User: The surface this antibody Fv covers is a mostly helical patch, with a short loop, on a TfoX N-terminal domain-containing protein from an unclassified Flavobacterium.

The target is: MPFDENTYLRIKKLLILKGIEFVDKKMFGVIAFMLNDKMCFGVMKEQIMLRVLDENYEALLHKNHFHTMDFTGKIMKGFLLIEQEAFVSDLALSEILDYGIEFSINGVLKSKKNK

The starting heavy chain (HC) and light chain (LC) are: VH: QVQLVESGPGLVQPSQSLSITCTVSGFSHSRYVTHWVRQSPGKGLEWLGVIAYKGYTFYNAAFISRLSITKDNSKSQVFFKMNSLQPNDTAVYYCDRRSVKRFGSDYWGQGTLVTVSA VL: DVLMTQSPLSLPVSLGDQASISCRSSQTRFKSIRLWMLEWYLQKPGQSPKLLIYKFSNLAYGVPDRFSGSGSGTDFTLKISRVEAEDLGVYYCFQNLSIGPTFGGGTKLEIK

Co-folded model of the target and the binder:
């Protein structure tokens, strides 16, 4: 599997508890969770890919085990890769997901922004 | 048309296990969860746990060491088991089902009173 | 733990009055999730709880439009524009902001 199935199942369980509608989709070695038609988080190998609001991005990068994402050889601002050590507990995982859920509610996709 | 019925023992001795069956009829939604909630005079409503159609479960942390929720989809039944009951576990126990996809509708059983003798 | 504090504990009314019931969350982060995950339930005497409002302001199926919900920050309000006898009972708020979702302590709506 290109993604850790235990982490995937843990995310699904927490979204069920939170009462959040989602669609999971496979893409380029990631299983992504779509909330409000936005990709908000996913599982890549044993890491979580997380999309966050701009106001949260820099503070989260300072946390241990939170890293920039450079899927195409460029840093993707607003996206973080998070190592397993940061979400051992369900409380920690739940808080990580909350940042992505916040993006699903308030985030603006770049393809839909007026320029 | 949707009916949920809890069936339980009524009276339980201290330190014994509680088993309750929730039987569901008339529910047509393909994606759903079943919640368990209890109500006591001293604590009001307490959320205990949830099981989804696919069998994923999650439990309130205060109960996780003694709670198990399982199901039999072929019988439209959900099973609630809690170990090591004490008198403060006396409550009315409810099952509540709703679609994950369709917010705004829920279906509760009538509840079953469980008394743990003092 | 997220604490959901309801006020008042008891709200005596006359039929036809407006009623207003408050709920406050101890969780201060994730403003939009607090709104999205806030629900109100009514338990009439001798009955099971029933969902009234989800996502802080959306009426559940079959709930009359004399009910309304609002929220700002950590504070949430349920209002009834004209209380009817069928509205009497205990109102609970509920929020699932962590792995320990919680109900409020309840507000009893009752006749003066």
């Amino acid at each position: 599997m290109p993604f850790d199935e235990n982490t995937y199942l843990r995310i699904k369980k927490l979204l069920i508890l939170k009462g959040i509608e989602f669609v999971d989709k496979k893409m380029f070695g990631v299983i992504a969770f779509m909330l409000n038609d936005k990709m908000c988080f996913g599982v890549m190998k044993e890491q979580i890919m997380l999309r966050v609001l701009d106001e949260n991005y820099e503070a989260l990068l300072h946390k241990n085990h939170f890293h920039t994402m450079d899927f195409t050889g460029k840093i993707m601002k607003g996206f973080l890769l998070i190592e397993q050590e940061a979400f051992v507990s369900d409380l920690a995982l739940s808080e990580i997901l909350d940042y992505g859920i916040e993006f699903s509610i308030n985030g603006v996709l770049k393809s839909k922004k007026n320029k | 048309q949707v009916q949920l019925v809890e069936s339980g023992p009524g009276l339980v001795q201290p330190s014994q296990s509680l088993s309750i069956t929730c039987t569901v009829s008339g529910f047509s939604h393909s994606r759903y969860v079943t919640h368990w909630v209890r109500q006591s005079p001293g604590k009001g409503l307490e959320w205990l746990g949830v099981i989804a159609y696919k069998g994923y479960t999650f439990y309130n942390a205060a109960f996780i060491s003694r709670l198990s929720i399982t199901k039999d989809n072929s019988k439209s039944q959900v099973f609630f088991k809690m170990n090591s009951l004490q008198p403060n576990d006396t409550a009315v126990y409810y099952c509540d089902r709703r679609s994950v996809k369709r917010f705004g509708s829920d279906y509760w059983g009538q509840g079953t009173l469980v008394t743990v003798s003092a | 733990d997220v604490l959901m504090t309801q006020s008042p504990l008891s709200l005596p009314v006359s039929l036809g009055d407006q009623a207003s019931i408050s709920c406050r969350s101890s969780q201060t982060r994730f403003k939009s999730i607090r709104l999205w995950m806030l629900e109100w339930y009514l338990q009439k005497p001798g009955q099971s709880p029933k969902l009234l409002i989800y996502k802080f302001s959306n009426l559940a199926y079959g709930v009359p439009d004399r009910f309304s919900g609002s929220g700002s920050g950590t504070d949430f309000t349920l209002k009834i524009s004209r209380v009817e006898a069928e509205d009497l009972g205990v109102y609970y708020c509920f929020q699932n902001l962590s792995i320990g979702p919680t109900f409020g302590g309840g507000t009893k709506l009752e006749i003066k």

How does the binder sit on that patch?

Advisor: HC loops meet the target around Lys13, Ile16 and Gly19, while LC CDR-L1 lies along the helix bearing Glu95, Asp98, Tyr99, Ile101 and Ile105. All structures and binding effects here come from computation rather than measurement. Numbering is sequential along each chain, not by an antibody scheme. Each design is compared with the reference, the best so far.

User: Does HC K101R with LC I33K strengthen or weaken the complex?

Advisor: It is predicted to weaken it. In the reference, HC Lys101 in CDR-H3 grazes target Glu21, and LC Ile33 in CDR-L1 packs against target Asp98 and Ile101. The new design has no reliable pose. Putting a charge on a packing residue may be costly, but either substitution could be responsible.

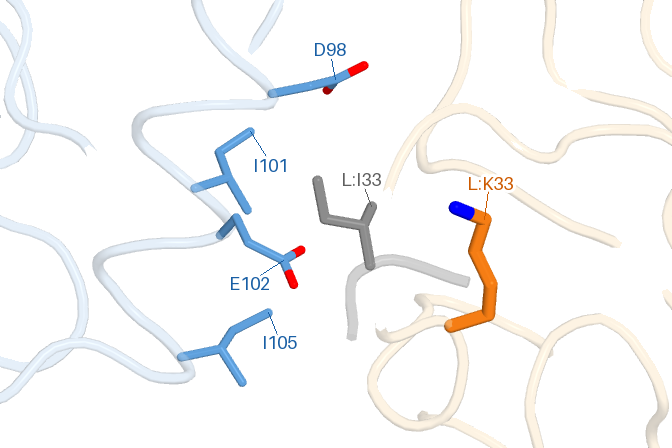
LC I33K laid onto the reference pose near target Asp98 and Ile101, with the old side chain gray, the new one orange and target residues blue. In every panel, a dashed line is a polar contact in that particular model; the text goes by what most predictions agree on, which may be fewer bonds.

User: Is LC I33L with LC W36Y tolerated without loss of affinity?

Advisor: Yes, and predicted affinity even improves greatly. LC Leu33 keeps target Asp98, trades Ile101 for Glu102, and forms a backbone hydrogen bond to Glu102. Nearby in CDR-L1, Trp36 lies against target Ile20, Ile101 and Ile105, whereas the smaller Tyr36 meets Ile105 and Leu109. Together they may seat the loop better on the helix. This becomes the reference.

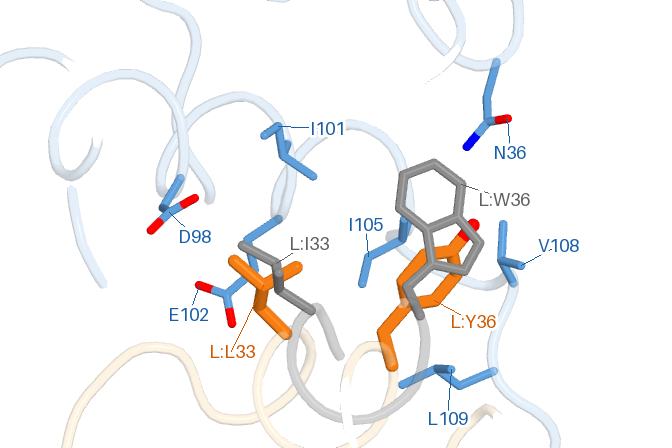
LC I33L and W36Y with target Asp98, Ile101, Glu102, Ile105 and Leu109.

User: How would you classify LC N96Y: enhancing, neutral or detrimental?

Advisor: Neutral, as modelled. LC Asn96 in CDR-L3 only brushes target Lys18. Tyrosine rests against it and hydrogen bonds to the backbone of target Leu17, but LC Phe30 loses target Glu95. The changes may offset each other, and the reference stays.

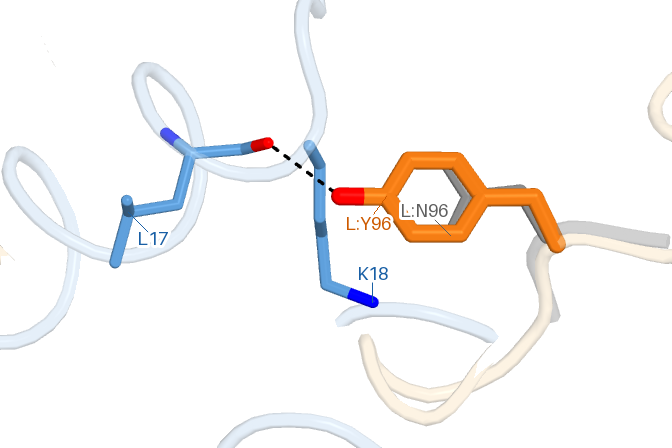
LC N96Y beside target Leu17 and Lys18.

User: Does HC Y56W with LC F30D do anything to binding?

Advisor: Yes, it sharply weakens predicted binding. HC Tyr56 in CDR-H2 normally covers target Lys13, Ile16 and Leu17, and LC Phe30 in CDR-L1 covers target Glu95, Asp98, Tyr99 and Glu102. No dependable pose remains. Aspartate could be repelled by those acids, and tryptophan could be too bulky.

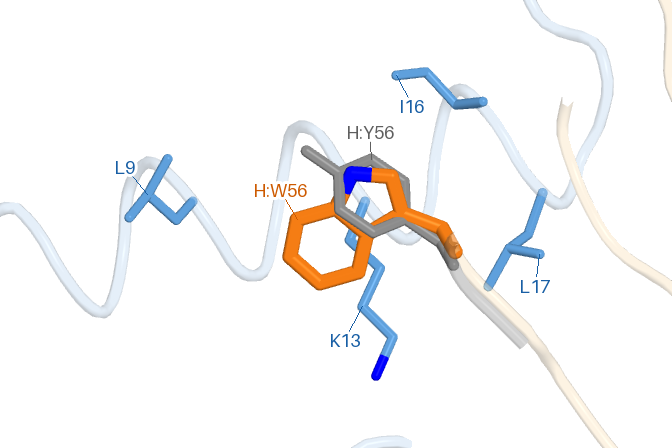
HC Y56W laid onto the reference pose near target Lys13, Ile16 and Leu17.

User: Tell me whether HC T57A with LC F56D gains or loses affinity.

Advisor: It loses a great deal of predicted affinity. HC Thr57 in CDR-H2 just reaches target Lys13 and Leu17, and LC Phe56 in CDR-L2 skims target Leu109. The design cannot be placed with confidence, which such light contacts do not readily explain.

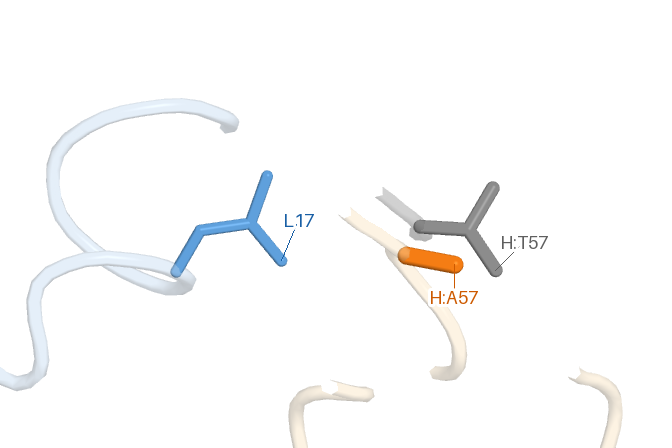
HC T57A laid onto the reference pose near target Leu17.

User: Does LC F30M with LC L33V enhance binding?

Advisor: No, computed binding falls steeply. LC Met30 keeps target Asp98 and Tyr99 but gives up Glu95 and Glu102. The shorter LC Val33 still touches target Glu102 but loses Asp98, and the backbone hydrogen bonds from LC positions 32 and 33 to Glu102 disappear. The loop seems less firmly seated.

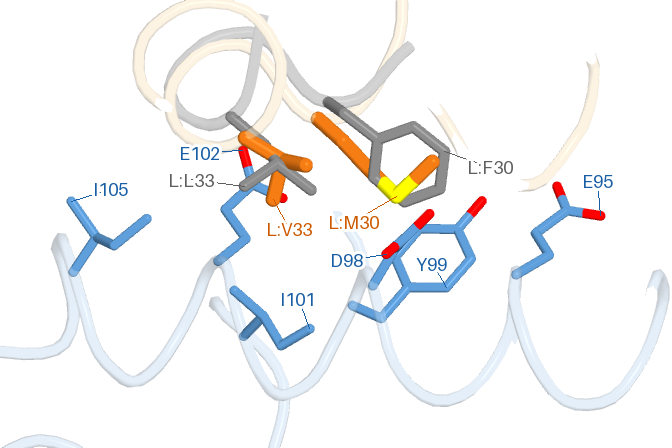
LC F30M and L33V with target Glu95, Asp98, Tyr99 and Glu102.

User: Does LC F30L with LC S32K strengthen or weaken the complex?

Advisor: It strengthens the modelled complex. LC Leu30 retains target Asp98, Tyr99 and Glu102, though not Glu95. LC Lys32 keeps serine's backbone bond to target Glu102, leaves Ile105, reaches Leu53 and Leu109, and forms a salt bridge with Glu55. A long, positive side chain plausibly suits this acidic surface. Elsewhere, LC Ser98 gains a hydrogen bond to target Ser94 and LC Ile99 meets target Leu17, while HC Lys101 leaves target Glu21. This is the new reference.

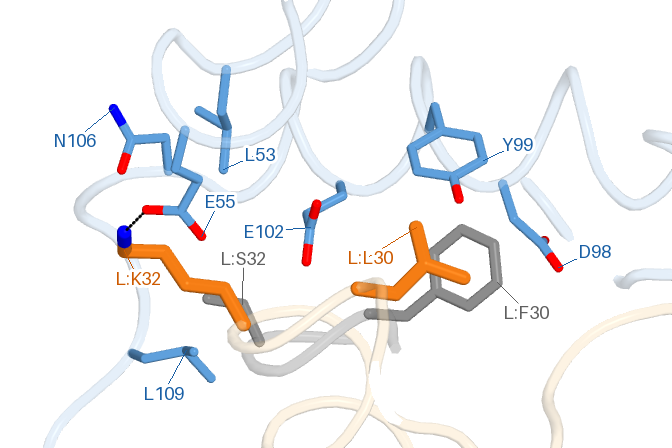
LC F30L and S32K with target Leu53, Glu55, Asp98, Tyr99, Glu102 and Leu109.

User: Is HC V50T with LC L33I tolerated without loss of affinity?

Advisor: No, much predicted affinity is lost. At HC position 50 in CDR-H2, both side chains graze target Leu17. LC Ile33 adds contact with target Ile101 and Ile105 but lacks leucine's backbone bond to Glu102. HC Val33 and LC Ile99 also lose target Leu17, and LC Ser98 loses its bond to target Ser94. Branching next to the backbone, as in isoleucine and valine, may suit LC position 33 poorly, though neither is tested alone.

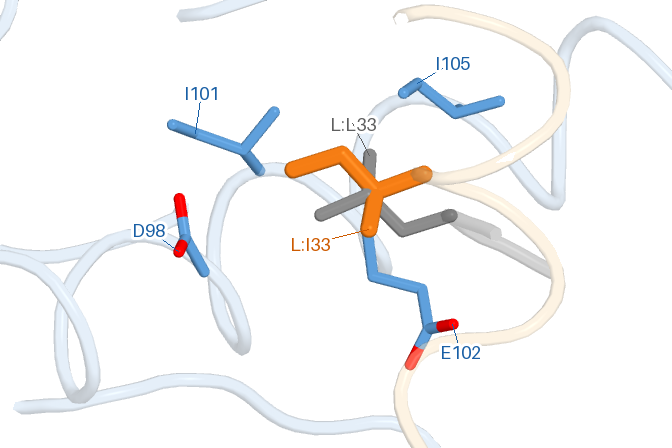
LC L33I with target Asp98, Ile101, Glu102 and Ile105.

User: Is LC L30F alone enhancing, neutral or detrimental?

Advisor: Detrimental, by prediction. Phenylalanine meets the same target residues as leucine: Asp98, Tyr99 and Glu102. LC Arg29 gains a salt bridge with target Glu95, while LC Ile99 loses target Lys18. These contacts give no clear reason, but the reversal shows that leucine is favored here alongside LC Lys32.

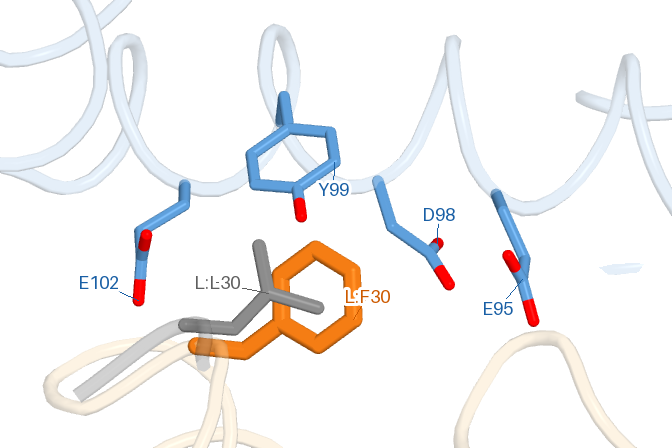
LC L30F with target Glu95, Asp98, Tyr99 and Glu102.

User: Does LC L33R with LC Y36F do anything to binding?

Advisor: Yes, it is expected to weaken it greatly. The reference has LC Leu33 against target Asp98 and Glu102, and LC Tyr36 against target Ile105. Now the pose is uncertain. Phenylalanine removes only a hydroxyl, so arginine is the likelier cause: despite the neighboring acids, the position may need a compact nonpolar group.

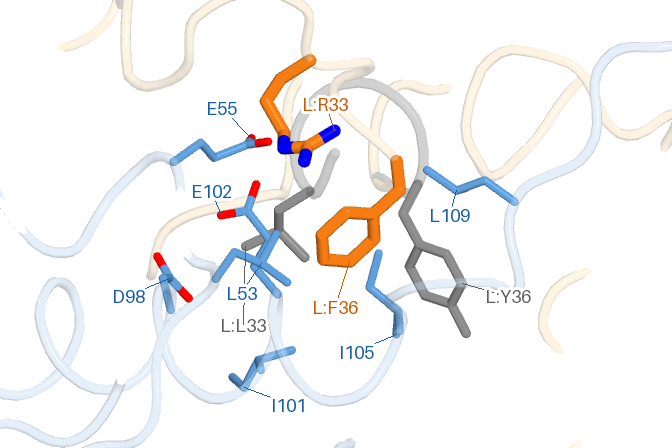
LC L33R and Y36F laid onto the reference pose near target Asp98, Glu102 and Ile105.

User: Tell me whether HC V50F with HC Y56R gains or loses affinity.

Advisor: It loses heavily in the prediction. HC Val50 sits at the edge of target Leu17, and HC Tyr56 spans target Lys13, Ile16 and Leu17. No convincing pose emerges. Phenylalanine may crowd the site, while arginine replaces a flat ring with a positive charge near a lysine.

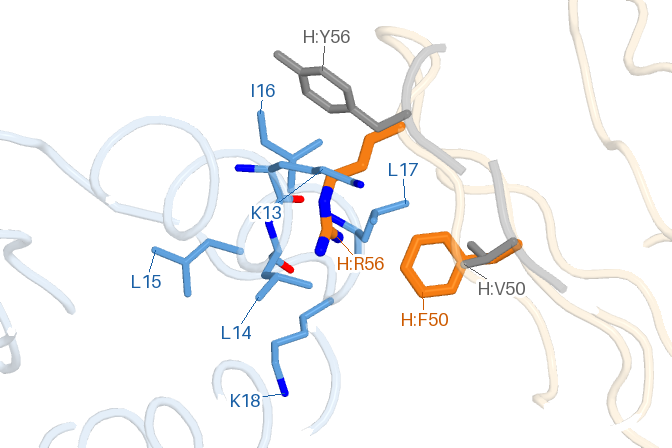
HC V50F and Y56R laid onto the reference pose near target Lys13, Ile16 and Leu17.

User: Does LC R29L enhance binding?

Advisor: No, it greatly reduces predicted binding. LC Arg29 in CDR-L1 leans on target Tyr99, and with leucine the binder has no trustworthy placement. This single substitution suggests that arginine's reach, hydrogen bonding or charge matters beside the acidic helix.

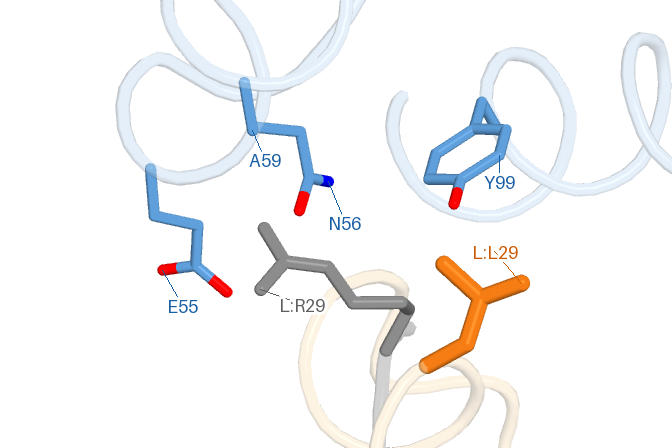
LC R29L laid onto the reference pose near target Glu55 and Tyr99.

User: Does HC Y56S with LC S98R strengthen or weaken the complex?

Advisor: It weakens the computed complex severely. Serine removes the HC ring covering target Lys13, Ile16 and Leu17. In CDR-L3, arginine replaces the small LC Ser98, which hydrogen bonds to target Ser94 and makes a backbone bond with target Asp98. The resulting pose is unreliable, perhaps through lost packing, crowding or both.

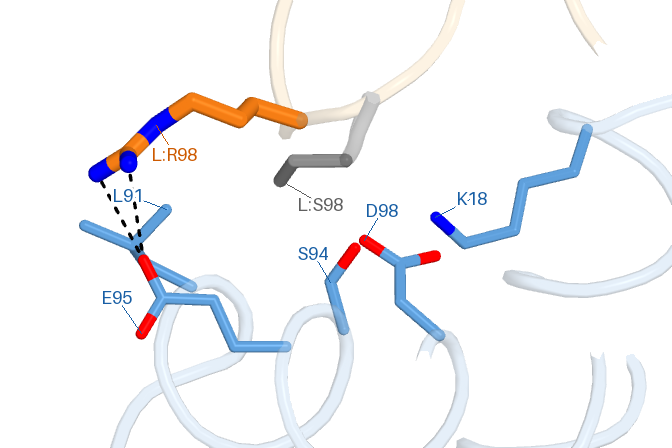
LC S98R with target Leu91, Ser94, Glu95 and Asp98.

User: Is LC L30R with LC L33H tolerated without loss of affinity?

Advisor: No, predicted affinity drops sharply. Between them, the two leucines cover target Asp98, Tyr99 and Glu102, and their polar replacements yield no well-defined complex. This again suggests that fit matters more here than matching the target's charge.

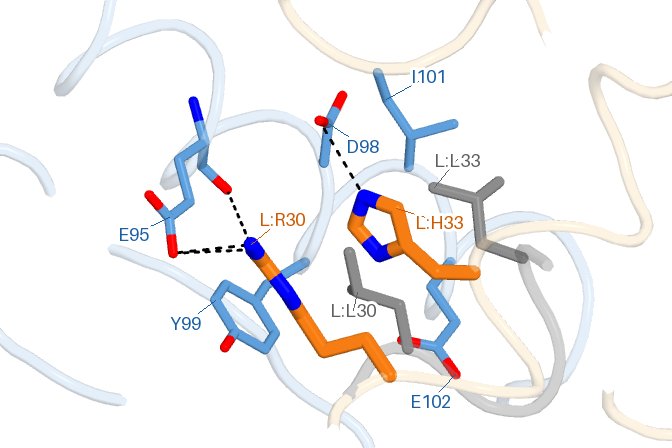
LC L30R and L33H with target Asp98, Tyr99 and Glu102.

User: Would you call HC K101G enhancing, neutral or detrimental?

Advisor: Enhancing, as computed. HC Lys101 has no steady target contact in the reference, whereas glycine forms a backbone-to-backbone hydrogen bond with target Gly19. Shedding the side chain probably lets CDR-H3 bend closer to the target's loop. This becomes the reference.

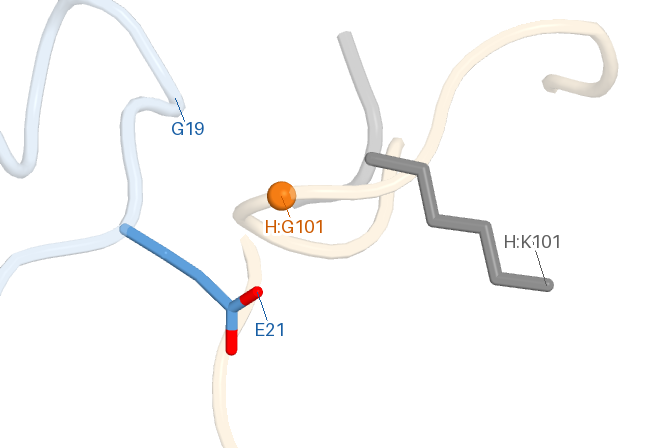
HC K101G beside target Gly19 and Glu21.

User: Does LC Y36F on its own do anything to binding?

Advisor: Not really, it is predicted to be neutral. Phenylalanine keeps tyrosine's contact with target Ile105 and adds Leu109. The hydroxyl seems dispensable, which supports suspecting LC L33R in the earlier pair. The reference keeps tyrosine.

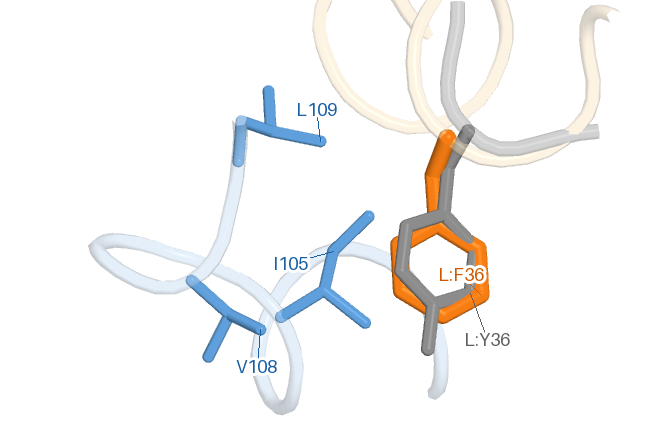
LC Y36F with target Ile105, Val108 and Leu109.

User: Tell me whether HC R31L with LC L97D gains or loses affinity.

Advisor: It loses much of its modelled affinity. HC Arg31 in CDR-H1 brushes target Glu21, and LC Leu97 in CDR-L3 brushes target Asp98. Neither replacement keeps a steady contact. The pose shifts, parting HC Tyr53 from target Ile16 and HC Lys54 from target Lys12. Removing a positive charge near one acid and adding a negative charge near another could both contribute.

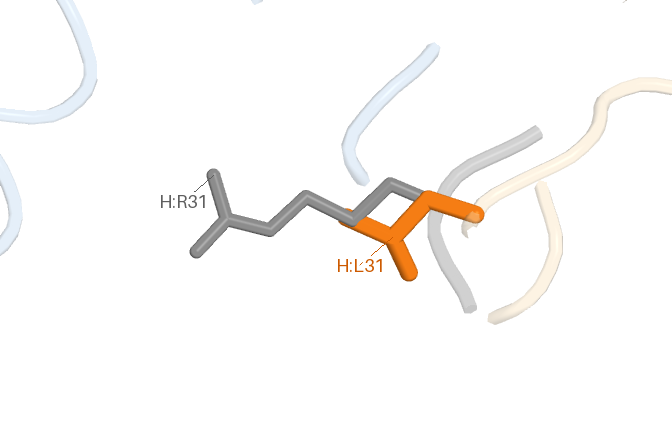
HC R31L, with the old binder laid onto the new pose and no target residue close enough to draw.

User: Which design is best overall?

Advisor: The one carrying HC K101G with LC F30L, S32K, I33L and W36Y. It is predicted to bind far better than the start, with a confidently modelled interface.

Its sequence is: VH: QVQLVESGPGLVQPSQSLSITCTVSGFSHSRYVTHWVRQSPGKGLEWLGVIAYKGYTFYNAAFISRLSITKDNSKSQVFFKMNSLQPNDTAVYYCDRRSVGRFGSDYWGQGTLVTVSA VL: DVLMTQSPLSLPVSLGDQASISCRSSQTRLKKLRLYMLEWYLQKPGQSPKLLIYKFSNLAYGVPDRFSGSGSGTDFTLKISRVEAEDLGVYYCFQNLSIGPTFGGGTKLEIK

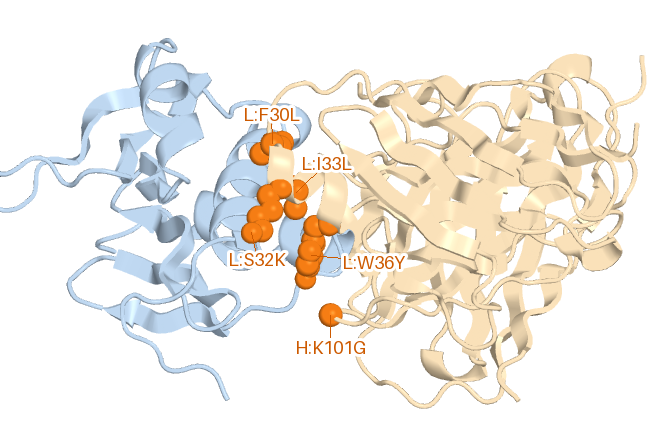
The whole final complex, with the target pale blue, the binder pale orange and side chains that differ from the start as orange spheres.

User: What does this target want from a binder?

Advisor: The predictions favor CDR-L1 fitted closely along the acidic helix, with backbone hydrogen bonds from LC positions 31 to 33 to target Glu102. They favor LC Arg29 beside target Tyr99, leucines at LC 30 and 33, and tyrosine or phenylalanine at LC 36 against target Ile105. LC Lys32 is never tested alone, and in the final model it hydrogen bonds to target Asn106 instead of pairing with Glu55.

Across the site, they favor glycine at HC 101 against target Gly19. The best design also retains HC Tyr56 over target Lys13, Ile16 and Leu17, HC Val50 and LC Ile99 against Leu17, and a small LC Ser98 near target Asp98.

They argue against replacing LC Arg29 with leucine or restoring LC Phe30. Less certainly, because these substitutions come in pairs, they disfavor replacing HC Tyr56, adding acids near the acidic helix, and putting charged side chains at LC 30 or 33, even positive ones.